Shaping a minibinder for a Streptomyces anti-sigma factor antagonist

How does a small helical protein hold on to a surface that is partly oily and partly polar? Our site, on an anti-sigma factor antagonist from Streptomyces, is mostly helical and mixes valines and leucines with serines, amides and charged groups. Covering hydrocarbon is generally favorable, but a polar group that gives up its water needs a partner in return.

Here is the target: MTSTQGTGRPDRLSVKEHTANGIRVVTLCGEIDHDVTDALRDAVLPAAGQDRPRTAVDLSAVTFMDSSGINVLVSAHQAADDAGGWLRVAGAQGPVLRVIRLVGLDAVIACHPTVEQALGS

And here is the starting binder, 66 residues long: SPEIRAMIRIRMQLIEYVERKGRLTREERRRLRRLKRRLSRRERRGEALTEEEREEKIELIRGRAQ

Here is the predicted structure of the unmutated complex.
Amino acid sequence: MTSTQGTGRPDRLSVKEHTANGIRVVTLCGEIDHDVTDALRDAVLPAAGQDRPRTAVDLSAVTFMDSSGINVLVSAHQAADDAGGWLRVAGAQGPVLRVIRLVGLDAVIACHPTVEQALGS
Amino acid sequence: SPEIRAMIRIRMQLIEYVERKGRLTREERRRLRRLKRRLSRRERRGEALTEEEREEKIELIRGRAQ
């Protein structure tokens, strides 16, 4: 089996996901800015037409986030909420937590210290 | 600066979302509209929010927790 050499995605953001109890857990690692907006959007937006999407975004390994990343999270939250589901964030710390608080995202999106708490345990 | 303007725009977007989804009293809605106008003016001038404006936005977005 032959694999095409990977396309030129930056190593600045890696994305992993799994499902736990019907909740999509998206684990992000690296830096979030305008260069990775498409990758971030693909990872956190709910699938078109999905009923009651539930997504927990793990930011614990994210070391930087600017307004472009916040914009994507706001859009993803609105899309999930409009479809009757939700988006929660977990593990934001340091400069990422400061930006979240600066814009007031934590007043709109549930922000939890850990993924376990975002999942409701 | 462009980043400050982007942050102010996000704050306005969140306020509009709360207006669409929240059950605000007439007074809360009026206060929120005034905050939006102040934020819009600051965006056009590229100015940062004051500490007071930041707290007022958070209070109104959360408004129902009090």

All the structures and binding effects we discuss are computed estimates, which only experiments could confirm. The starting binder has no reliably predicted position on the target. Each round makes replacements in the running best and is judged against it.

Can you tell me whether Ile10→Phe, in the binder's first helix, and Arg62→Lys, in its third, together affect binding? They seem to: predicted binding weakens. Neither version settles convincingly on the target, so contacts cannot explain the loss. We keep the starting design.

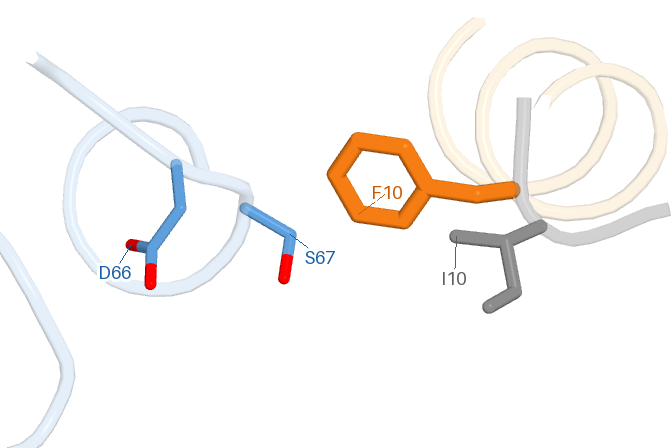
Ile10→Phe near target Asp66 and Ser67, with the old binder laid onto the new pose, the old side chain gray, the new one orange and target residues blue. Only one of the repeated predictions is pictured each time, with dashes for its possible hydrogen bonds; the text follows the consensus of the predictions, so the two can differ.

Does Tyr17→Trp, in the first helix, strengthen binding? Yes, the prediction is that it does. The binder now takes a definite position, with Trp17 lying against target His77, Gln78, Asp81 and Val108. An indole is broader than tyrosine's ring and plausibly covers this mixed patch better. We carry Trp17 forward.

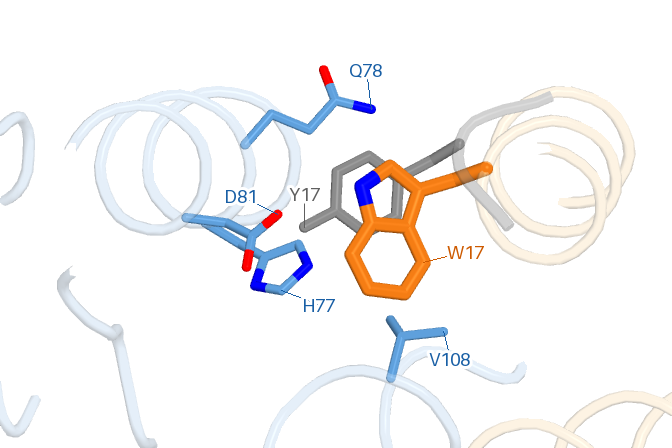
Tyr17→Trp with target His77, Gln78, Asp81 and Val108.

Up, down or flat: where does Glu3→Tyr, at the start of the first helix, send binding? Far down, by the computation. Despite the like charge of nearby target Asp66, the glutamate hydrogen-bonds to target Ser67, including its backbone. With tyrosine the binder has no dependable placement, suggesting that those bonds help locate it. Glu3 stays.

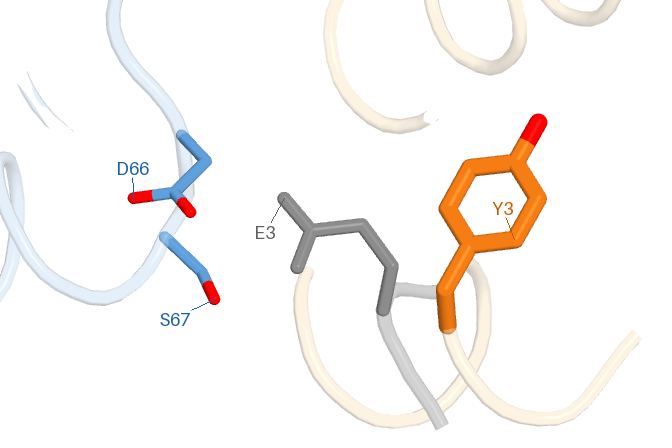
Glu3→Tyr with target Asp66 and Ser67.

How would you rate Ile10→Gln, in the first helix? Very harmful, the prediction says. Isoleucine nestles among target Ser67, Ile70, Asn71 and Val103, whereas the glutamine variant finds no clear position. An amide is probably a poor substitute for branched hydrocarbon against this partly oily surface. We keep Ile10.

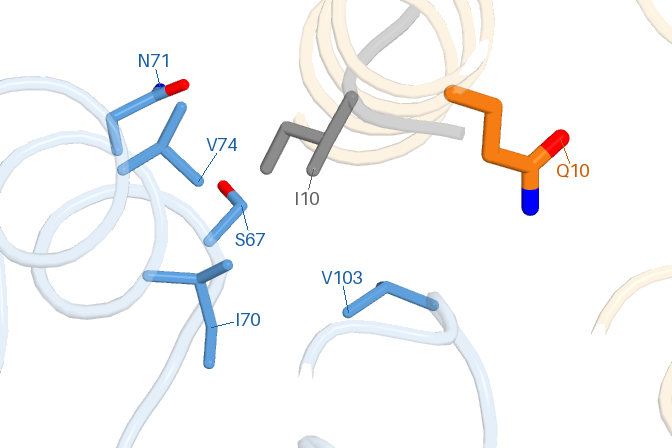
Ile10→Gln, with the variant laid onto the earlier design's pose, beside target Ser67, Ile70, Asn71, Val74 and Val103.

Would Met7→Leu with Gln13→Arg, both in the first helix, leave the binder binding any differently? Yes, more strongly, as modelled. Leucine keeps methionine's contacts with target Ser67 and Val103 but gives up Val99. The glutamine hydrogen-bonds only to target Gln78, while arginine also bonds to Asn71 and Ser75 and rests against Val74. Its reach and multiple donors offer a likely explanation, though the replacements are not tested separately. Both go forward.

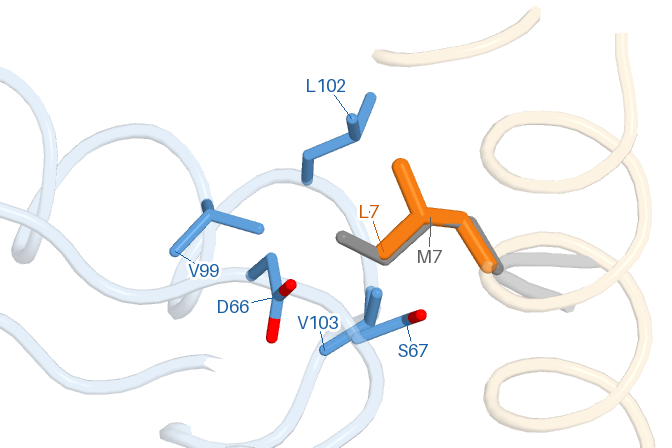
Met7→Leu with target Asp66, Ser67, Val99, Leu102 and Val103.

How would Arg13→Leu with Trp17→Asn change the first helix's engagement with the target? Predicted engagement weakens greatly, and the binder loses its defined position. Leucine cannot supply arginine's hydrogen bonds, and asparagine is probably too small to span the target from His77 to Val108 as tryptophan does. Either loss might be enough, and we adopt neither replacement.

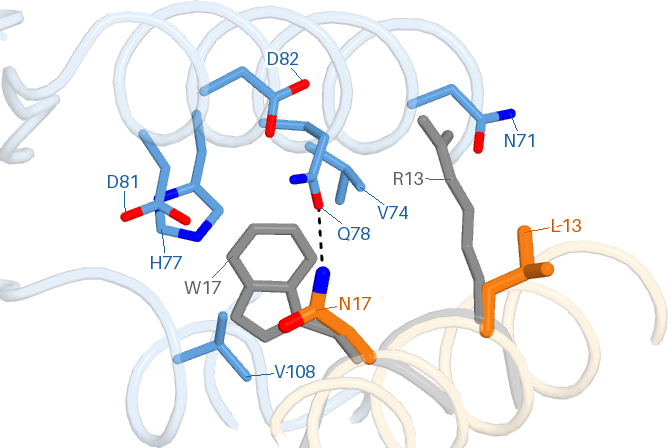
Trp17→Asn and Arg13→Leu with target residues including Asn71, Val74, His77, Gln78 and Val108.

Can you tell me whether Ile58→His, in the third helix, affects binding? In this prediction it doesn't appear to. Isoleucine only grazes target Arg101 and Gly104, and histidine makes no lasting contact. The salt bridge from binder Arg62 to target Asp106 also disappears, at no evident net cost. The running best keeps Ile58.

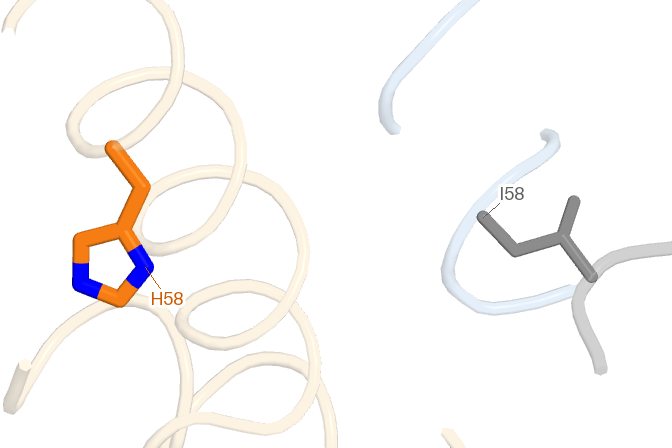
Ile58→His, with the old binder laid onto the new pose and no target residue close enough to draw.

Does Lys57→Thr with Arg62→Lys, both in the third helix, strengthen binding? Yes, computed binding improves. Neither residue at 57 holds a contact with the target. Position 62 trades its salt bridge with target Asp106 for packing against Ala107, and binder Arg54 eases off target Leu102. These contacts do not readily explain the gain, but both replacements join the running best.

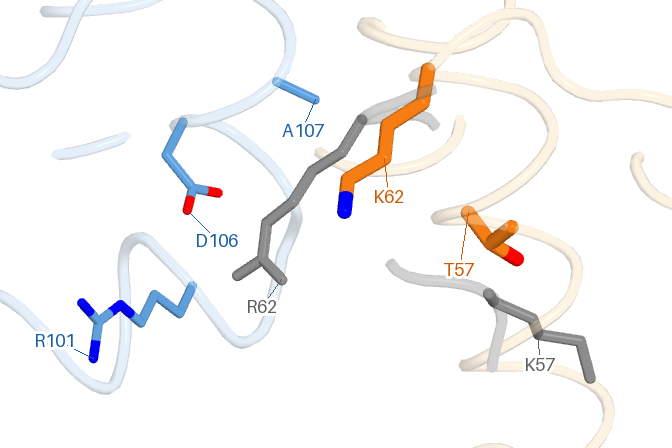
Arg62→Lys and Lys57→Thr with target Arg101, Asp106 and Ala107.

Up, down or flat for Ile61→Leu, also in the third helix? Up, in the prediction. Isoleucine brushes target Val103, Gly104, Ala107 and Val108, while leucine settles against Gly104. Glycine leaves the loop's backbone accessible, and a side chain that branches one carbon farther out may fit it more closely. We carry Leu61 forward.

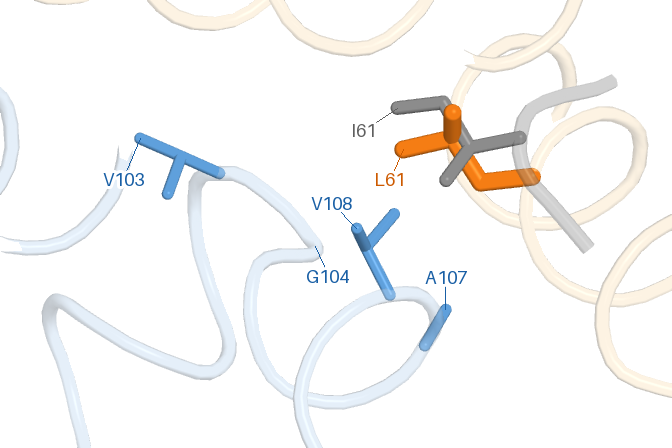
Ile61→Leu with target Val103, Gly104, Ala107 and Val108.

How would you rate Glu3→Trp in the first helix with Arg54→Lys in the third? Harmful, most likely, going by the computation. Tryptophan lies against target Asp66, Ser67 and Val99 but lacks glutamate's hydrogen bonds, while either residue at 54 merely skims target Leu102. Binder Leu7 loses its contact with target Ser67, and binder Lys21 gains a salt bridge to target Asp82. Given the earlier tyrosine result, the missing hydrogen bonds are the likelier cause. Neither replacement stays.

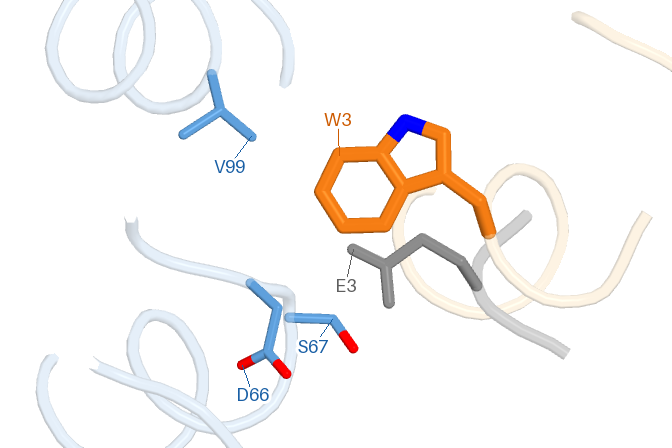
Glu3→Trp with target Asp66, Ser67 and Val99.

Would Arg11→Ala, in the first helix, leave the binder binding any differently? Yes, it is expected to bind more weakly. Arginine hydrogen-bonds to the backbone of target Leu102 and leans on Val103, whereas alanine scarcely reaches Val103. Both the polar tip and the long stem seem useful, and Arg11 remains.

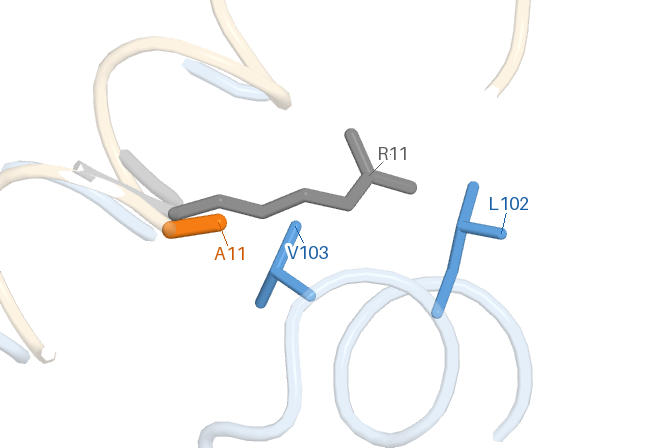
Arg11→Ala with target Leu102 and Val103.

How would Ile10→Gln in the first helix with Leu61→Tyr in the third change engagement? Modelled engagement falls sharply. With no trustworthy placement left, we lose isoleucine's packing around target Ile70 and Val103 and leucine's against target Gly104. Since the glutamine alone is very damaging in an earlier round, we learn little about the tyrosine. The running best stands.

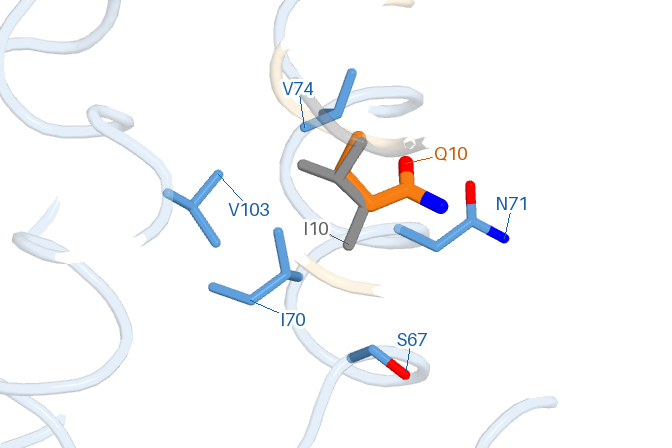
Ile10→Gln with target Ser67, Ile70, Asn71, Val74 and Val103.

Can you tell me whether Glu53→Asp with Ile58→His, both in the third helix, affects binding? It seems to: predicted binding weakens. Position 53 has no stable contact either way, and position 58 shifts its faint touch from target Arg101, Leu102 and Gly104 to Asp106. Binder Leu14 takes over from Leu61 against target Gly104, so the third helix may sit less well. We leave both replacements behind.

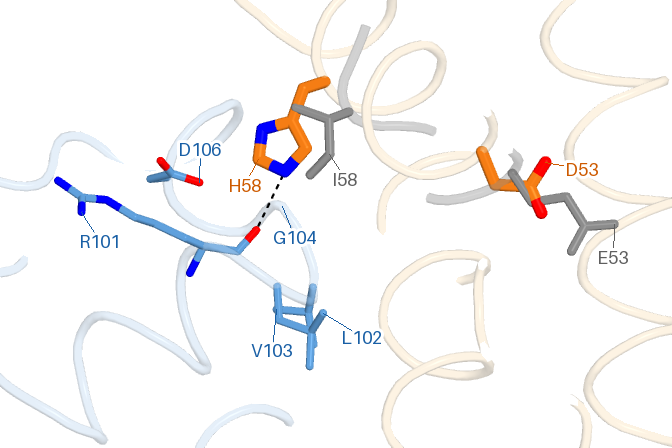
Ile58→His and Glu53→Asp with target Arg101, Leu102, Val103, Gly104 and Asp106.

Does Ala6→Gly, in the first helix, strengthen binding? No, computed binding stays about the same. Both residues hardly meet target Ser67, and a new contact between binder Glu3 and target Asp66 brings no evident benefit. The methyl group seems to matter little to the interface. We retain Ala6.

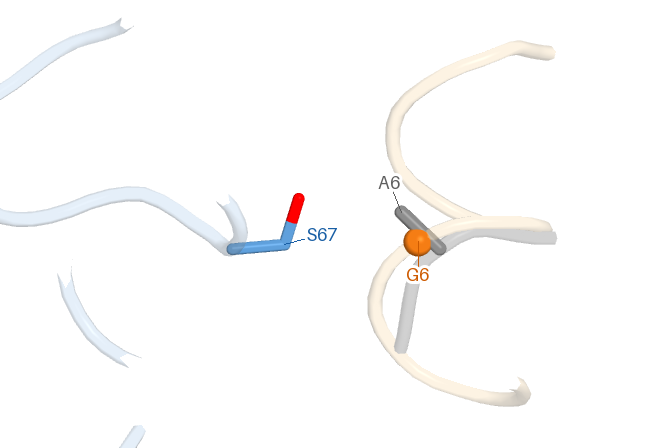
Ala6→Gly with target Ser67.

Up, down or flat for Arg20→Lys in the first helix with Lys62→Arg in the third? Flat, as predicted here. Position 20 loses its salt bridge to target Asp82, while either residue at 62 rests on target Ala107. That bridge may be worth little, or the two changes may offset each other. The running best is unchanged.

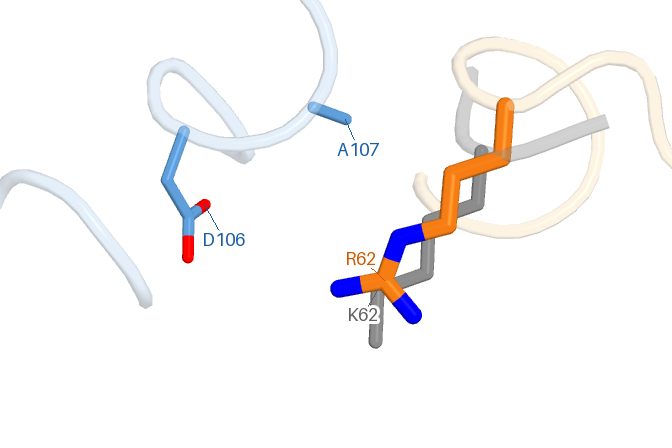
Lys62→Arg with target Asp106 and Ala107.

How would you rate Arg20→Lys with Lys21→Glu, neighbors in the first helix? Most likely harmful, according to the prediction. The salt bridges from binder Arg20 to target Asp82 and from binder Lys21 to target Asp81 both go, and the glutamate puts negative charge beside Asp81. Because Lys20 is tolerated in the previous pairing, suspicion falls on the charge reversal, though it is not isolated. Neither is kept.

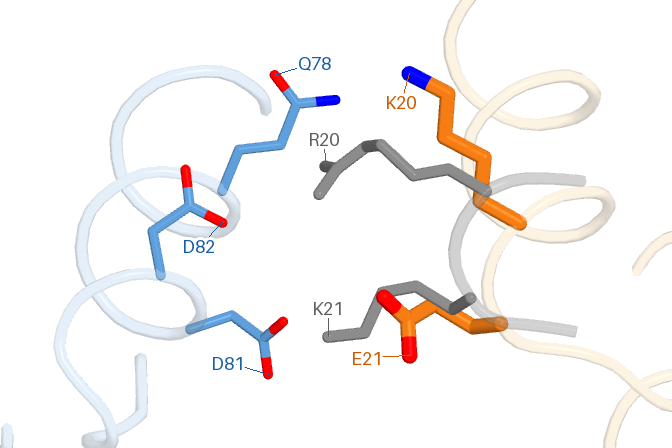
Lys21→Glu and Arg20→Lys with target Gln78, Asp81 and Asp82.

Would Ile58→His alone, in the third helix of the present running best, make any difference? Yes, modelled binding is weaker. Histidine exchanges isoleucine's glancing contacts with target Arg101, Leu102 and Gly104 for a hydrogen bond to Asp106 and packing against Ala107, so the contacts do not explain the decline. The same replacement is neutral before binder positions 57, 61 and 62 change, which suggests that its effect depends on its neighbors. Ile58 stays.

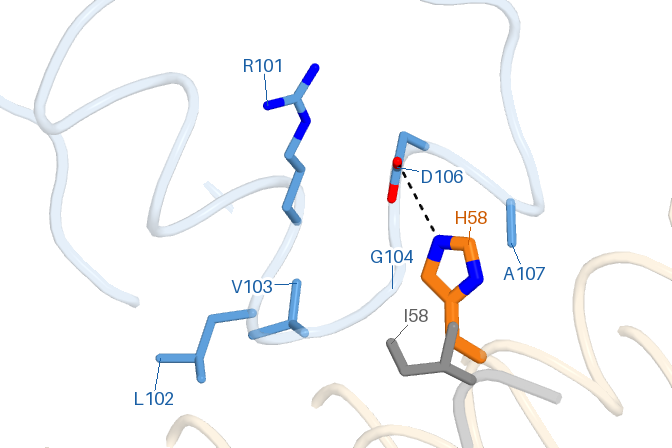
Ile58→His with target Arg101, Leu102, Val103, Gly104, Asp106 and Ala107.

The best design overall carries Met7→Leu, Gln13→Arg, Tyr17→Trp, Lys57→Thr, Ile61→Leu and Arg62→Lys. It is predicted to bind far better than the start, with a confidently modelled interface.

Here is its sequence: SPEIRALIRIRMRLIEWVERKGRLTREERRRLRRLKRRLSRRERRGEALTEEEREETIELLKGRAQ

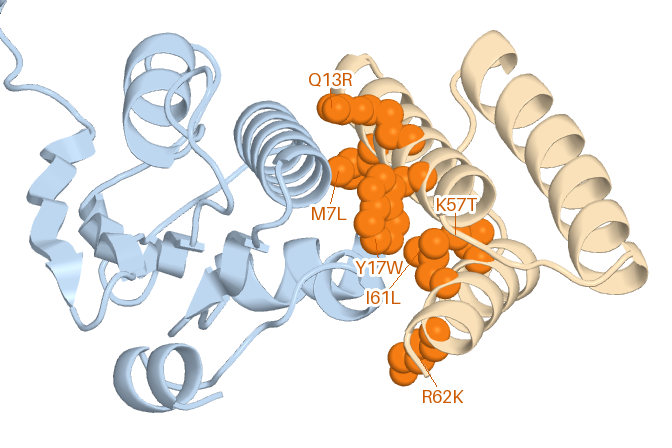
The whole final complex, with the target pale blue, the binder pale orange and side chains that differ from the start as orange spheres.

So what does this target want from a binder? The predictions favor one helix carrying most of the interface, with a nonpolar center. Binder Leu7 and Ile10 meet target Val103, binder Leu14 covers target Val74, Leu105 and Val108, and the broad ring of binder Trp17 lies by target His77 and Gln78. The third helix adds Leu61 against target Gly104 and a long side chain at 62 against target Ala107.

Around that center, the predictions favor matched polar partners: an acceptor at binder Glu3 for target Ser67, long donors at Arg11 for the target's Leu102 backbone and at Arg13 for its Asn71, Ser75 and Gln78, and positive charges at binder positions 20 and 21 for target Asp82 and Asp81. They argue against glutamine at binder position 10, aromatic rings at 3, histidine at 58 in the finished helix and, less certainly, an acid at 21 or shorter side chains at 13 and 17.